Side-chain substitutions in a minibinder against a Legionellaceae protein

The target is a chemoreceptor zinc-binding domain-containing protein from Legionellaceae.

Target sequence: MAAFTSVTQNELQQIISQLEQAIYNHQQWHNSLIRTLICRLPGDNNDLQPDAHTRCRFGQWYYSGIPKEIQEHPGIINIGVSHQRMHQLTAQLLQKASMPEGIAPIDYNHFANALEQMRLELSALKMSWNI

Starting binder sequence: LSAPQRRVLRALENGASDEELEEAYLAFLYEDVDDEEQKEIVRRRFAERKRELPREAIRAIQYRALSGEAAFERLERGEEAAS

Backbone model:
């Protein structure tokens, strides 16, 4: 049976859709971030903010007051933590990239590890509910 | 991975010349850019950035990004699910 008691099948499909969108949207965002870093473009102001994790489409859904049973699910909690950490590292990376000395591969690797963690957690939760 | 992204990853793995890698890399940078004026901005800033960053750093960042995307793509397809 599902891990939820008050969530309808339609609501579960909406959650799965949000996880799928998060995977795709963050992939497009990642490509844009790489272009920004390598071409020394200005960082997106939303990505530089302390609350950047609430400003992306996934964050807007995640922090929109979704039902408490969903908010308290261990997989949903883990994704929120990883997603926020990934955005925090993005802001740090962009701030460092704007400085004269720039960034080194190790700086990008810290961010990339966080991105990988978040995407693995999104994928695992999505797959656990599709079967 | 897109065709440009796979070309860059193969070039990095095979130790391709800087000239060959640069051509593949620009194709990747243009992937999301459909305006010719924006493509020129990307090309100009990349040329300026090359003078400021060691080529090894650019290569390392791209390899980490593209190899990570390839690994995630295999995971989503269920290939390499063992261990």
């Amino acid at each position: 049976m599902a891990a939820f008691t008050s969530v309808t099948q339609n609501e579960l499909q909406q959650i799965i859709s949000q996880l799928e969108q998060a995977i795709y949207n963050h992939q497009q965002w990642h490509n844009s971030l790489i272009r920004t870093l390598i071409c020394r473009l200005p960082g997106d102001n939303n990505d530089l903010q302390p609350d950047a994790h609430t400003r992306c489409r996934f964050g807007q859904w995640y922090y929109s007051g979704i039902p408490k049973e969903i908010q308290e699910h261990p997989g949903i909690i883990n994704i929120g933590v990883s997603h926020q950490r990934m955005h925090q590292l993005t802001a740090q990376l962009l701030q460092k990239a704007s400085m004269p000395e720039g960034i080194a591969p190790i700086d990008y690797n810290h961010f990339a590890n966080a991105l990988e963690q978040m995407r693995l957690e999104l994928s695992a939760l999505k797959m656990s509910w599709n079967i | 991975l897109s065709a440009p992204q796979r070309r860059v990853l193969r070039a990095l793995e095979n130790g391709a010349s800087d000239e060959e890698l640069e051509e593949a890399y620009l194709a990747f940078l243009y992937e999301d850019v459909d305006d010719e004026e924006q493509k020129e901005i990307v090309r100009r800033r990349f040329a300026e950035r090359k003078r400021e960053l060691p080529r090894e750093a650019i290569r390392a960042i791209q390899y980490r990004a593209l190899s990570g995307e390839a690994a995630f793509e295999r995971l989503e397809r269920g290939e390499e699910a063992a261990s």

Every structure and binding outcome described here is a prediction drawn from a modelled interface, and none has been measured.

The first mutant carries Leu29Trp in the binder's second helix, where leucine rests against target Arg35 and Cys39 and makes a backbone hydrogen bond to Arg35. Predicted affinity falls sharply relative to the starting design, which remains the working design. The mutant cannot be placed reliably on the target, possibly because the indole ring is too large for the space leucine fills.

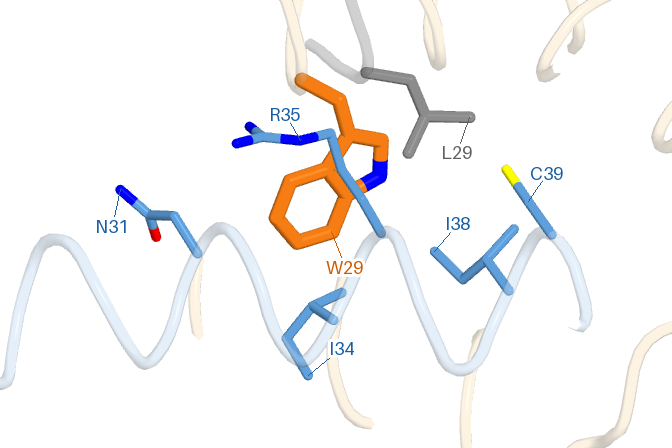
Leu29Trp is shown with the old side chain in gray, the new one in orange, and target Asn31, Ile34, Arg35, Ile38 and Cys39 in blue. In every panel, a dashed line is a polar contact in that particular model; the text counts only contacts that most of the models share.

Leu29Glu alters the same leucine, together with Phe46Tyr in the third helix and Glu69His in the fourth. Phe46 touches target Ile38, while Glu69 hydrogen-bonds to target Gln27 and His30 and pairs with Arg119. Next to the working design, this mutant is predicted to bind far worse. No dependable complex emerges; added polarity at hydrophobic contacts and the loss of a salt bridge could both contribute.

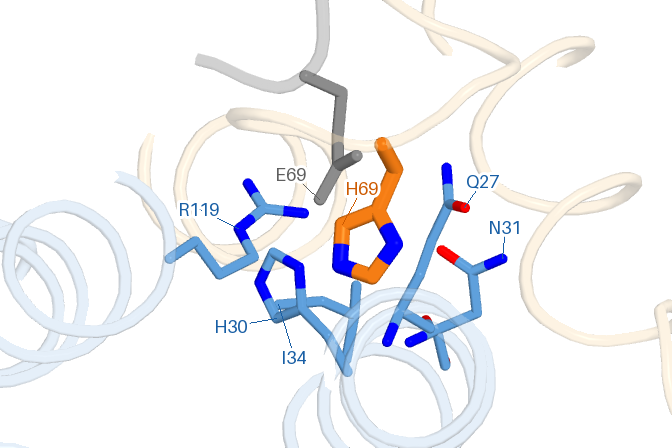
Glu69His is overlaid on the earlier design's pose, near target Gln27, His30 and Arg119.

Arg49Gln and Gln62Leu change third- and fourth-helix residues that both touch target Ile38. Arg49 also hydrogen-bonds to the backbone of target Leu37 and lies against the similarly charged Arg40. The predicted effect is to improve binding, and both substitutions enter the working design. Gln49 lies against target Arg40, Leu62 covers Ile38, and binder Phe46, Leu53 and Ile58 gain contacts nearby. Relief of charge repulsion and better burial of Ile38 are both plausible causes.

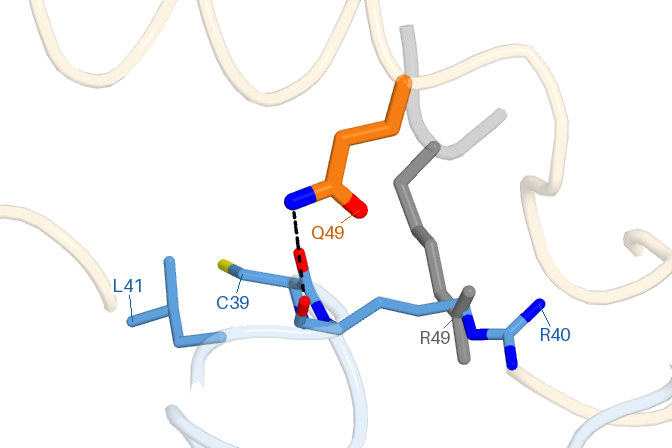
Arg49Gln is shown near target Cys39, Arg40 and Leu41, with the old binder overlaid on the new pose.

Glu31Ser replaces a binder loop residue with no stable target contact. Computed affinity rises relative to the working design, and the serine is kept. It only grazes target Arg35, but binder Arg45 and Gln49 gain hydrogen bonds to the target backbone at Arg40 and Leu37, respectively. The benefit may therefore be indirect, with a smaller loop residue letting the third helix settle differently.

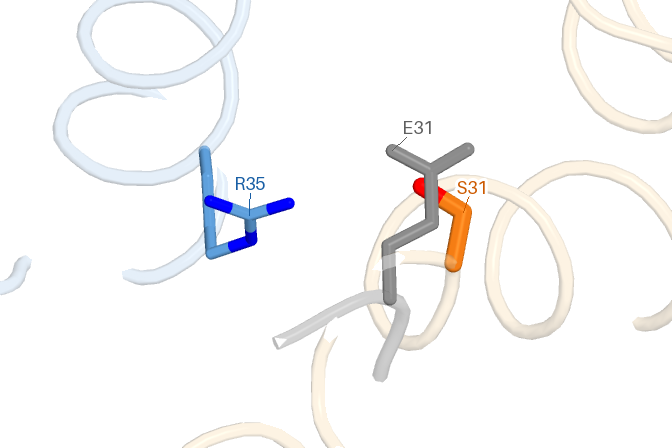
Glu31Ser is shown beside target Arg35.

Arg64Ser shortens a fourth-helix residue that lies across target Tyr108 and Ala112, hydrogen-bonds to Asn113 and forms a salt bridge with Glu116. The mutant is predicted to bind worse than the working design. Serine still touches Tyr108 and finds a hydrogen bond to target Asn109, but this apparently cannot replace the reach and charge of arginine.

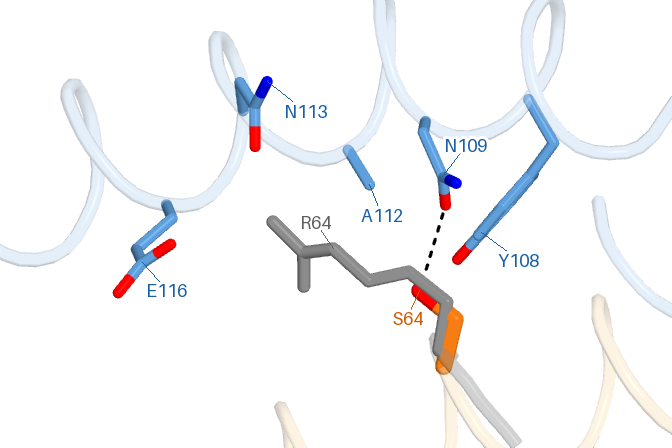
Arg64Ser is shown with target Tyr108, Asn109, Ala112, Asn113 and Glu116.

The next mutant combines Leu1Met at the amino terminus with Gly68Leu and Ala71Arg in the fourth helix. Gly68 brushes target Arg119, and the other two residues have no lasting contact. In the model the combination improves binding, and all three substitutions are carried forward. Leu68 meets target Ala112, Leu115 and Glu116, Arg71 pairs with Glu116 and rests on Leu120, and Met1 skims Gln27. The added packing and charge pairing may outweigh the bonds that binder Glu69 loses to target Gln27 and Arg119, although no single substitution can be credited.

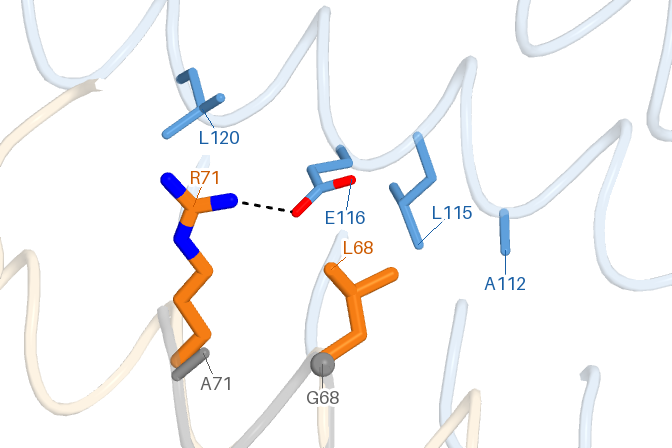
Gly68Leu and Ala71Arg are shown with target Ala112, Leu115, Glu116 and Leu120.

Tyr30Gln changes a second-helix residue without a steady target partner, and Asp32Glu lengthens a loop residue that forms a salt bridge with target Arg35. Predicted affinity rises, and this mutant becomes the working design. Gln30 stays off the interface and Glu32 only brushes target Gln28 and Arg35, but binder Ser31 gains a backbone hydrogen bond to Arg35, and binder Val33 settles against it. A rearranged loop may thus compensate for the lost salt bridge.

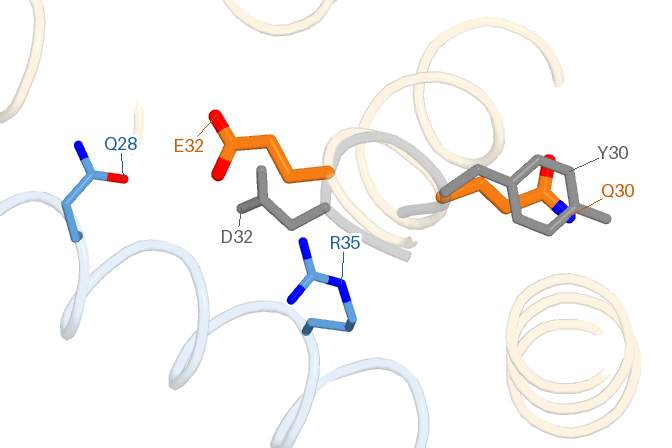
Asp32Glu and Tyr30Gln are shown with target Gln28 and Arg35.

Ala3Glu, Asn14Arg and Ser17Pro fall in the binder's first helix and the following loop, at positions without stable target contacts. This mutant and the working design are expected to bind about equally well, and the substitutions are not kept. The new residues also stay clear of the target, which probably explains the tie.

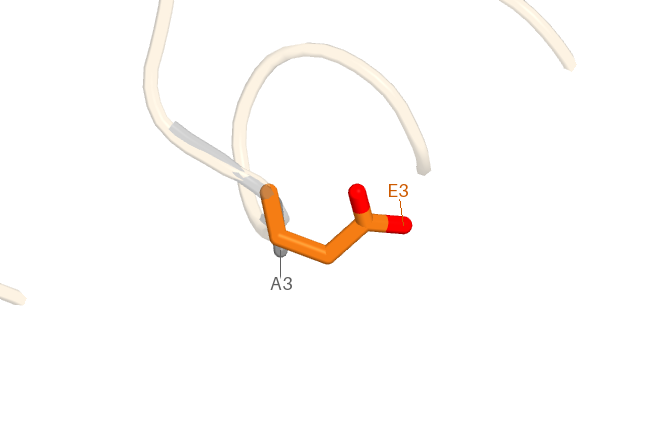
Ala3Glu is shown with no target residue near enough to draw.

Gln5His, Ala65Val and Glu69His come together. Gln5, in the first helix, hydrogen-bonds to target Asn31; in the fourth, Ala65 sits against target Ile34 and Tyr108, and Glu69 bonds to His30. The computed effect is a large reduction in binding. His5 loses contact, His69 turns to target Gln27 and Asn31, and Val65 keeps alanine's partners, while binder Phe28 parts from Ile34 and binder Leu29 from Arg35 and Cys39. The branched valine may crowd a tight site, but either histidine could also be responsible.

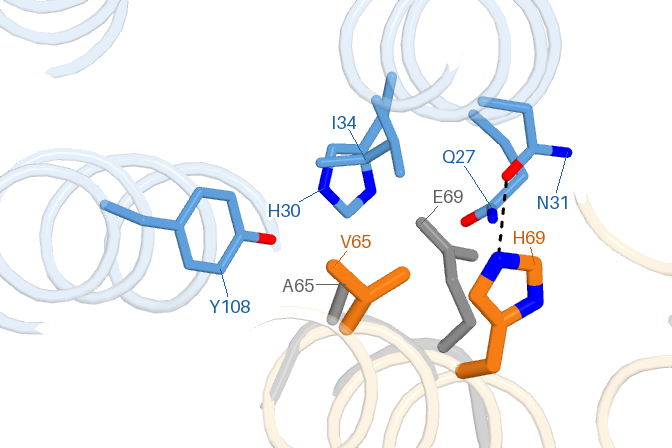
Ala65Val and Glu69His are shown with target Gln27, His30, Asn31, Ile34 and Tyr108.

Glu32Asp reverts the loop residue that brushes target Gln28 and Arg35, while Phe72Met replaces a fourth-helix ring lying on target Leu115, Glu116 and Arg119. Predicted affinity stays about level, and the working design is unchanged. Asp32 recovers the Arg35 salt bridge as binder Ser31 loses its backbone bond, and Met72 lies on target Arg119 and Leu120. Both sites seem to trade comparable contacts.

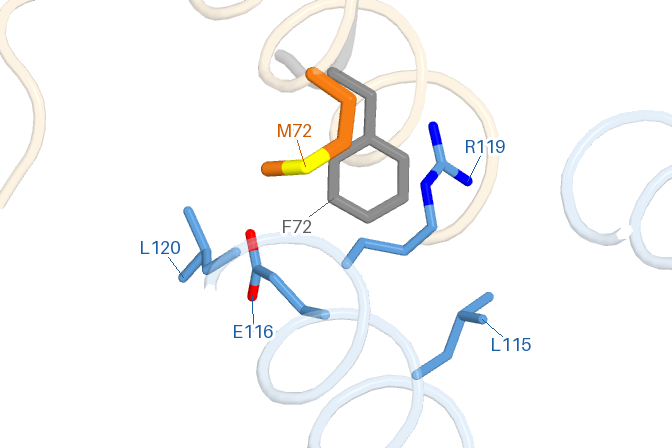
Phe72Met is shown with target Leu115, Glu116, Arg119 and Leu120.

Leu29Glu is next combined with Ala57Met and Glu69Asn. Leu29 contacts target Arg35, Ile38 and Cys39, Ala57 in the fourth helix touches target Pro105, and Glu69 bonds to His30. Next to the working design, the mutant binds worse in the model. Glu29 pairs with Arg35 but leaves Ile38 and Cys39, Met57 extends to target Ile103, and Asn69 bonds to target Gln27, His30 and Asn31. The new polar bonds may not repay the hydrophobic packing lost at position 29, though that substitution is not isolated.

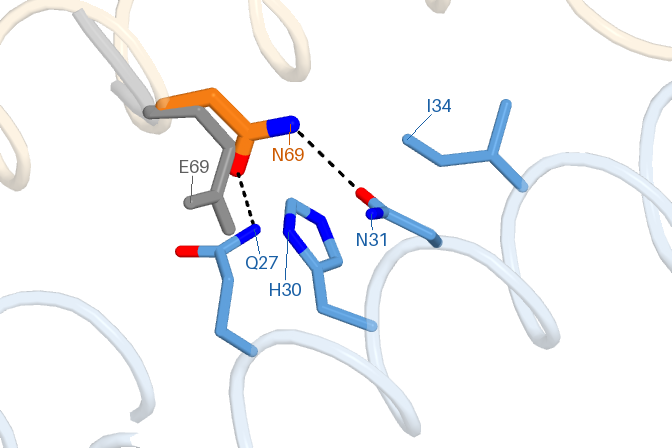
Glu69Asn is shown with target Gln27, His30, Asn31 and Ile34.

Glu32Asp, beside target Arg35, is paired with Arg59Val, at a fourth-helix position with no steady target contact. The pair is predicted to reduce binding greatly. Asp32 regains its salt bridge and Val59 stays off the target, so the contacts do not explain the result. Valine is a poor helix former and might destabilize the binder itself.

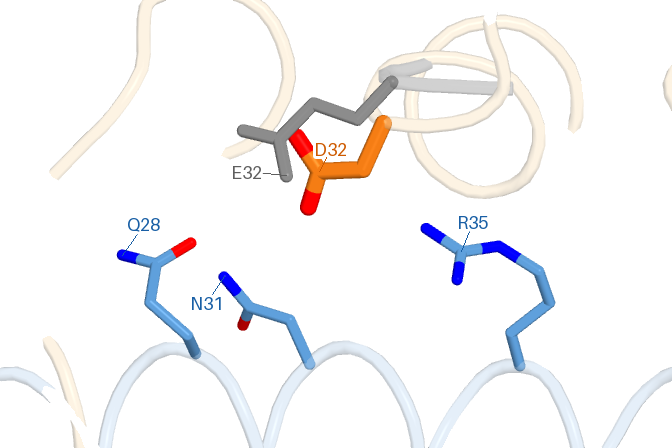
Glu32Asp is shown with target Gln28, Asn31 and Arg35.

Phe72Met alone removes the ring that touches target Leu115, Glu116 and Arg119. Modelled affinity is roughly unchanged, and the working design keeps phenylalanine. Methionine again lies on target Arg119 and Leu120, suggesting that a flexible hydrophobic chain serves as well as an aromatic one.

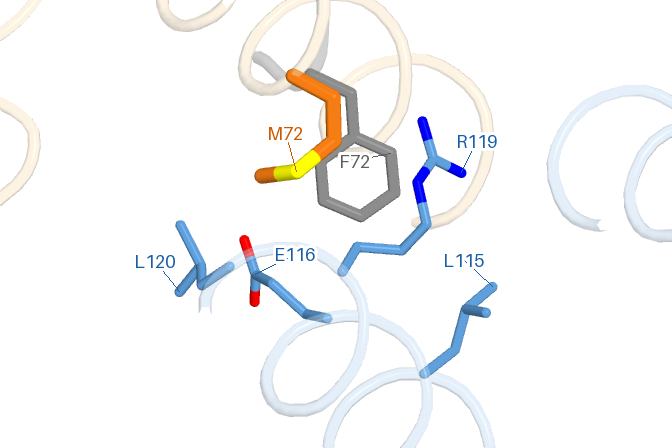
Phe72Met is shown among target Leu115, Glu116, Arg119 and Leu120.

Arg10Glu, off the interface in the first helix, accompanies Glu32Asp and Glu76Leu. Glu76, late in the fourth helix, touches target Ile23, hydrogen-bonds to Ser123 and pairs with Lys126. The mutant is predicted to bind about as well as the working design and is not adopted. Leu76 makes no stable contact, while Asp32 pairs with target Arg35. The bonds of Glu76 may be worth little in competition with water, or gains elsewhere may offset their loss.

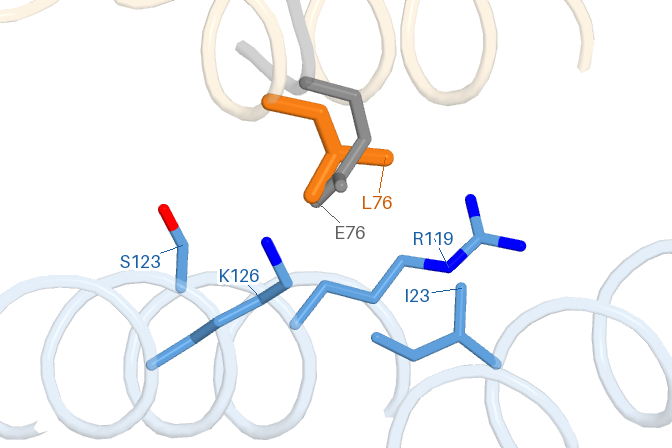
Glu76Leu is shown with target Ile23, Arg119, Ser123 and Lys126.

Another mutant joins Glu32Asp to Leu53Thr and Leu68Gly. Leu53, in a loop, grazes target Ile103, and Leu68 covers target Ala112, Leu115 and Glu116. Together they do essentially nothing to predicted binding, and none is kept. Thr53 loses contact, and Asp32 and Gly68 touch the target only lightly. However, binder Glu69 regains target Gln27 and binder Phe72 regains target Ile23 and Ser123, so neighbours may compensate for the missing leucine.

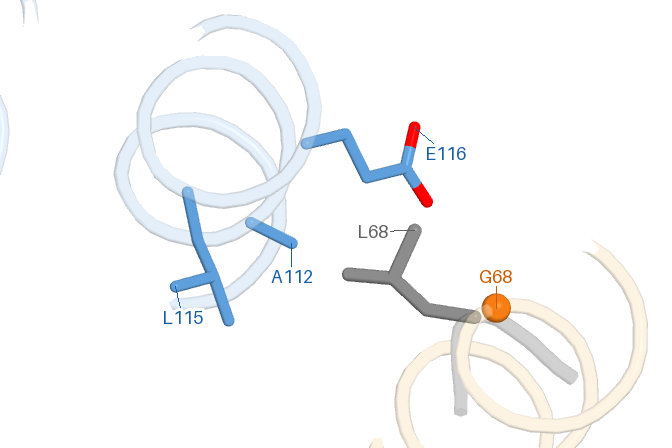
Leu68Gly is shown with target Ala112, Leu115 and Glu116.

Ala60Asp, Leu68His and Phe72Gln all lie along the fourth helix, where Ala60 touches target Pro105 and the other two share target Leu115 and Glu116. Computed affinity falls relative to the working design. Asp60 still meets Pro105, and His68 and Gln72 hydrogen-bond to target Arg119 and Ser123, respectively, but neither covers Leu115. Losing both hydrophobic side chains at once may be the cost, as may placing a charge against proline.

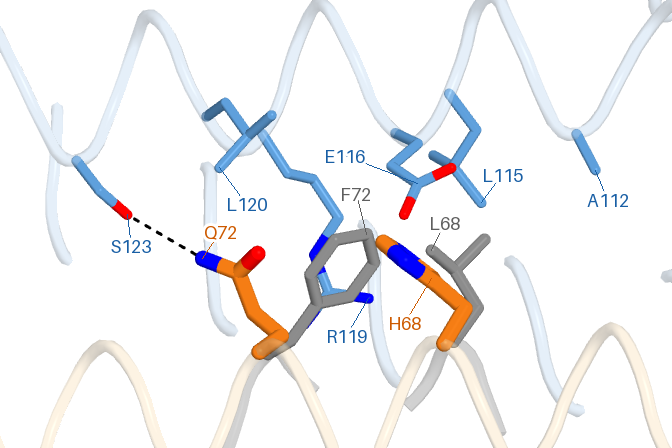
Phe72Gln and Leu68His are shown with target Ala112, Leu115, Glu116, Arg119, Leu120 and Ser123.

Glu22Asp, at a second-helix position without target contact, is combined with Phe72Met, at the ring over target Leu115, Glu116 and Arg119. The mutant is expected to bind about as well as the working design, which stands. Asp22 makes no contact and Met72 again meets target Arg119 and Leu120, consistent with methionine's behaviour alone.

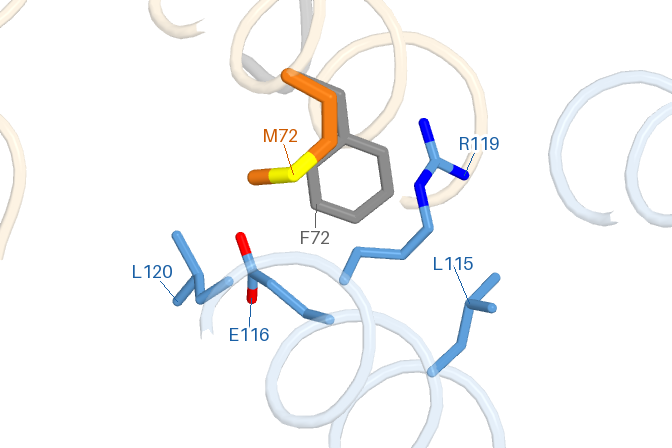
Phe72Met is shown beside target Leu115, Glu116, Arg119 and Leu120.

Glu32Asp, near target Gln28 and Arg35, comes with Gln38Glu, off the interface in the binder's third helix. The modelled effect on binding is negligible, and neither is retained. Glu38 finds no partner, and the restored Asp32 salt bridge appears to be offset as binder Ser31 loses its bond to Arg35 and binder Leu29 leaves target Cys39.

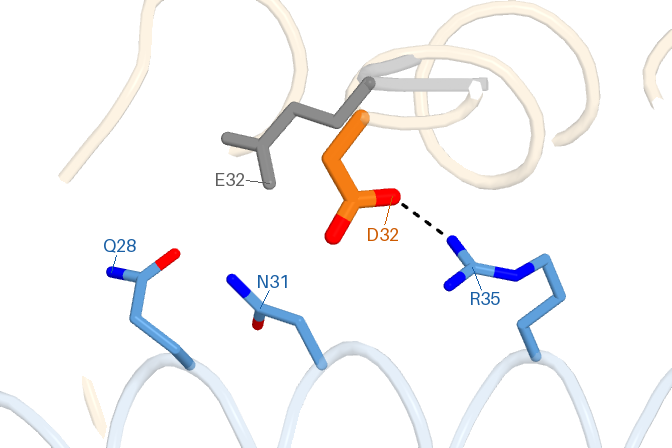
Glu32Asp is shown near target Gln28, Asn31 and Arg35.

Glu22Asp and Glu32Asp shorten two acidic side chains, of which only the second brushes the target, at Gln28 and Arg35. Predicted affinity stays about level with the working design. Asp22 remains unengaged and Asp32 pairs with Arg35, apparently at the same cost in binder Ser31 and Leu29 contacts.

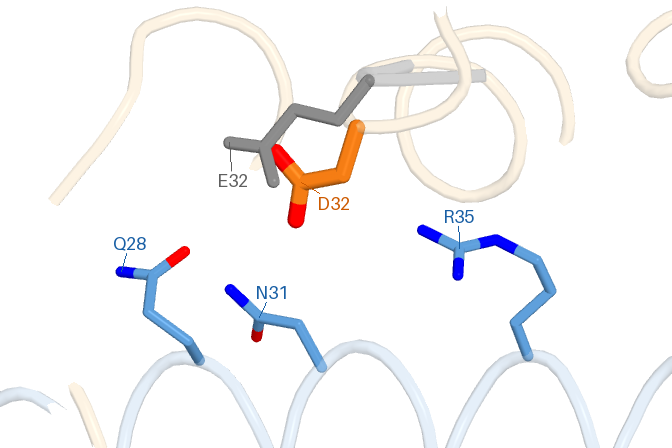
Glu32Asp is shown beside target Gln28, Asn31 and Arg35.

The best design overall carries Leu1Met, Tyr30Gln, Glu31Ser, Asp32Glu, Arg49Gln, Gln62Leu, Gly68Leu and Ala71Arg. It is predicted to bind far better than the starting design, and its interface is modelled with confidence.

Final binder sequence: MSAPQRRVLRALENGASDEELEEAYLAFLQSEVDDEEQKEIVRRRFAEQKRELPREAIRAILYRALSLEARFERLERGEEAAS

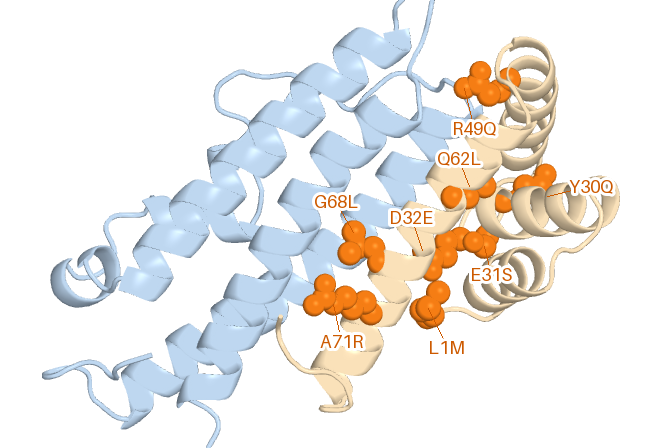
The final complex is shown with the target in pale blue, the binder in pale orange and the side chains that differ from the start as orange spheres.

The predictions favor a binder that covers target Ile34, Ile38, Cys39, Pro105 and Tyr108 with closely fitted hydrophobic side chains, here Phe28, Leu29, Phe46, Ile61, Leu62 and the alanines at 57, 60 and 65. Leucine suits position 29 far better than tryptophan, and both mutants with glutamate there lose predicted affinity. Near target Leu115, the models favor keeping hydrophobic bulk at binder positions 68 and 72, although methionine serves at 72 and a mutant with glycine at 68 holds level while Phe72 remains.

Around this core, the predictions favor arginine facing target Glu116, demonstrably at binder position 64 and possibly at 71, and a neutral residue at 49 beside target Arg40. Serine is preferred to glutamate at binder position 31, whereas either acid serves at 32 and the salt bridge from 76 appears dispensable. Replacing binder Gln5 or Glu69, enlarging the three interface alanines and placing valine at 59 are best avoided, with the caveat that each appears only alongside other substitutions. In these models, new hydrogen bonds and salt bridges are unreliable replacements for hydrophobic packing.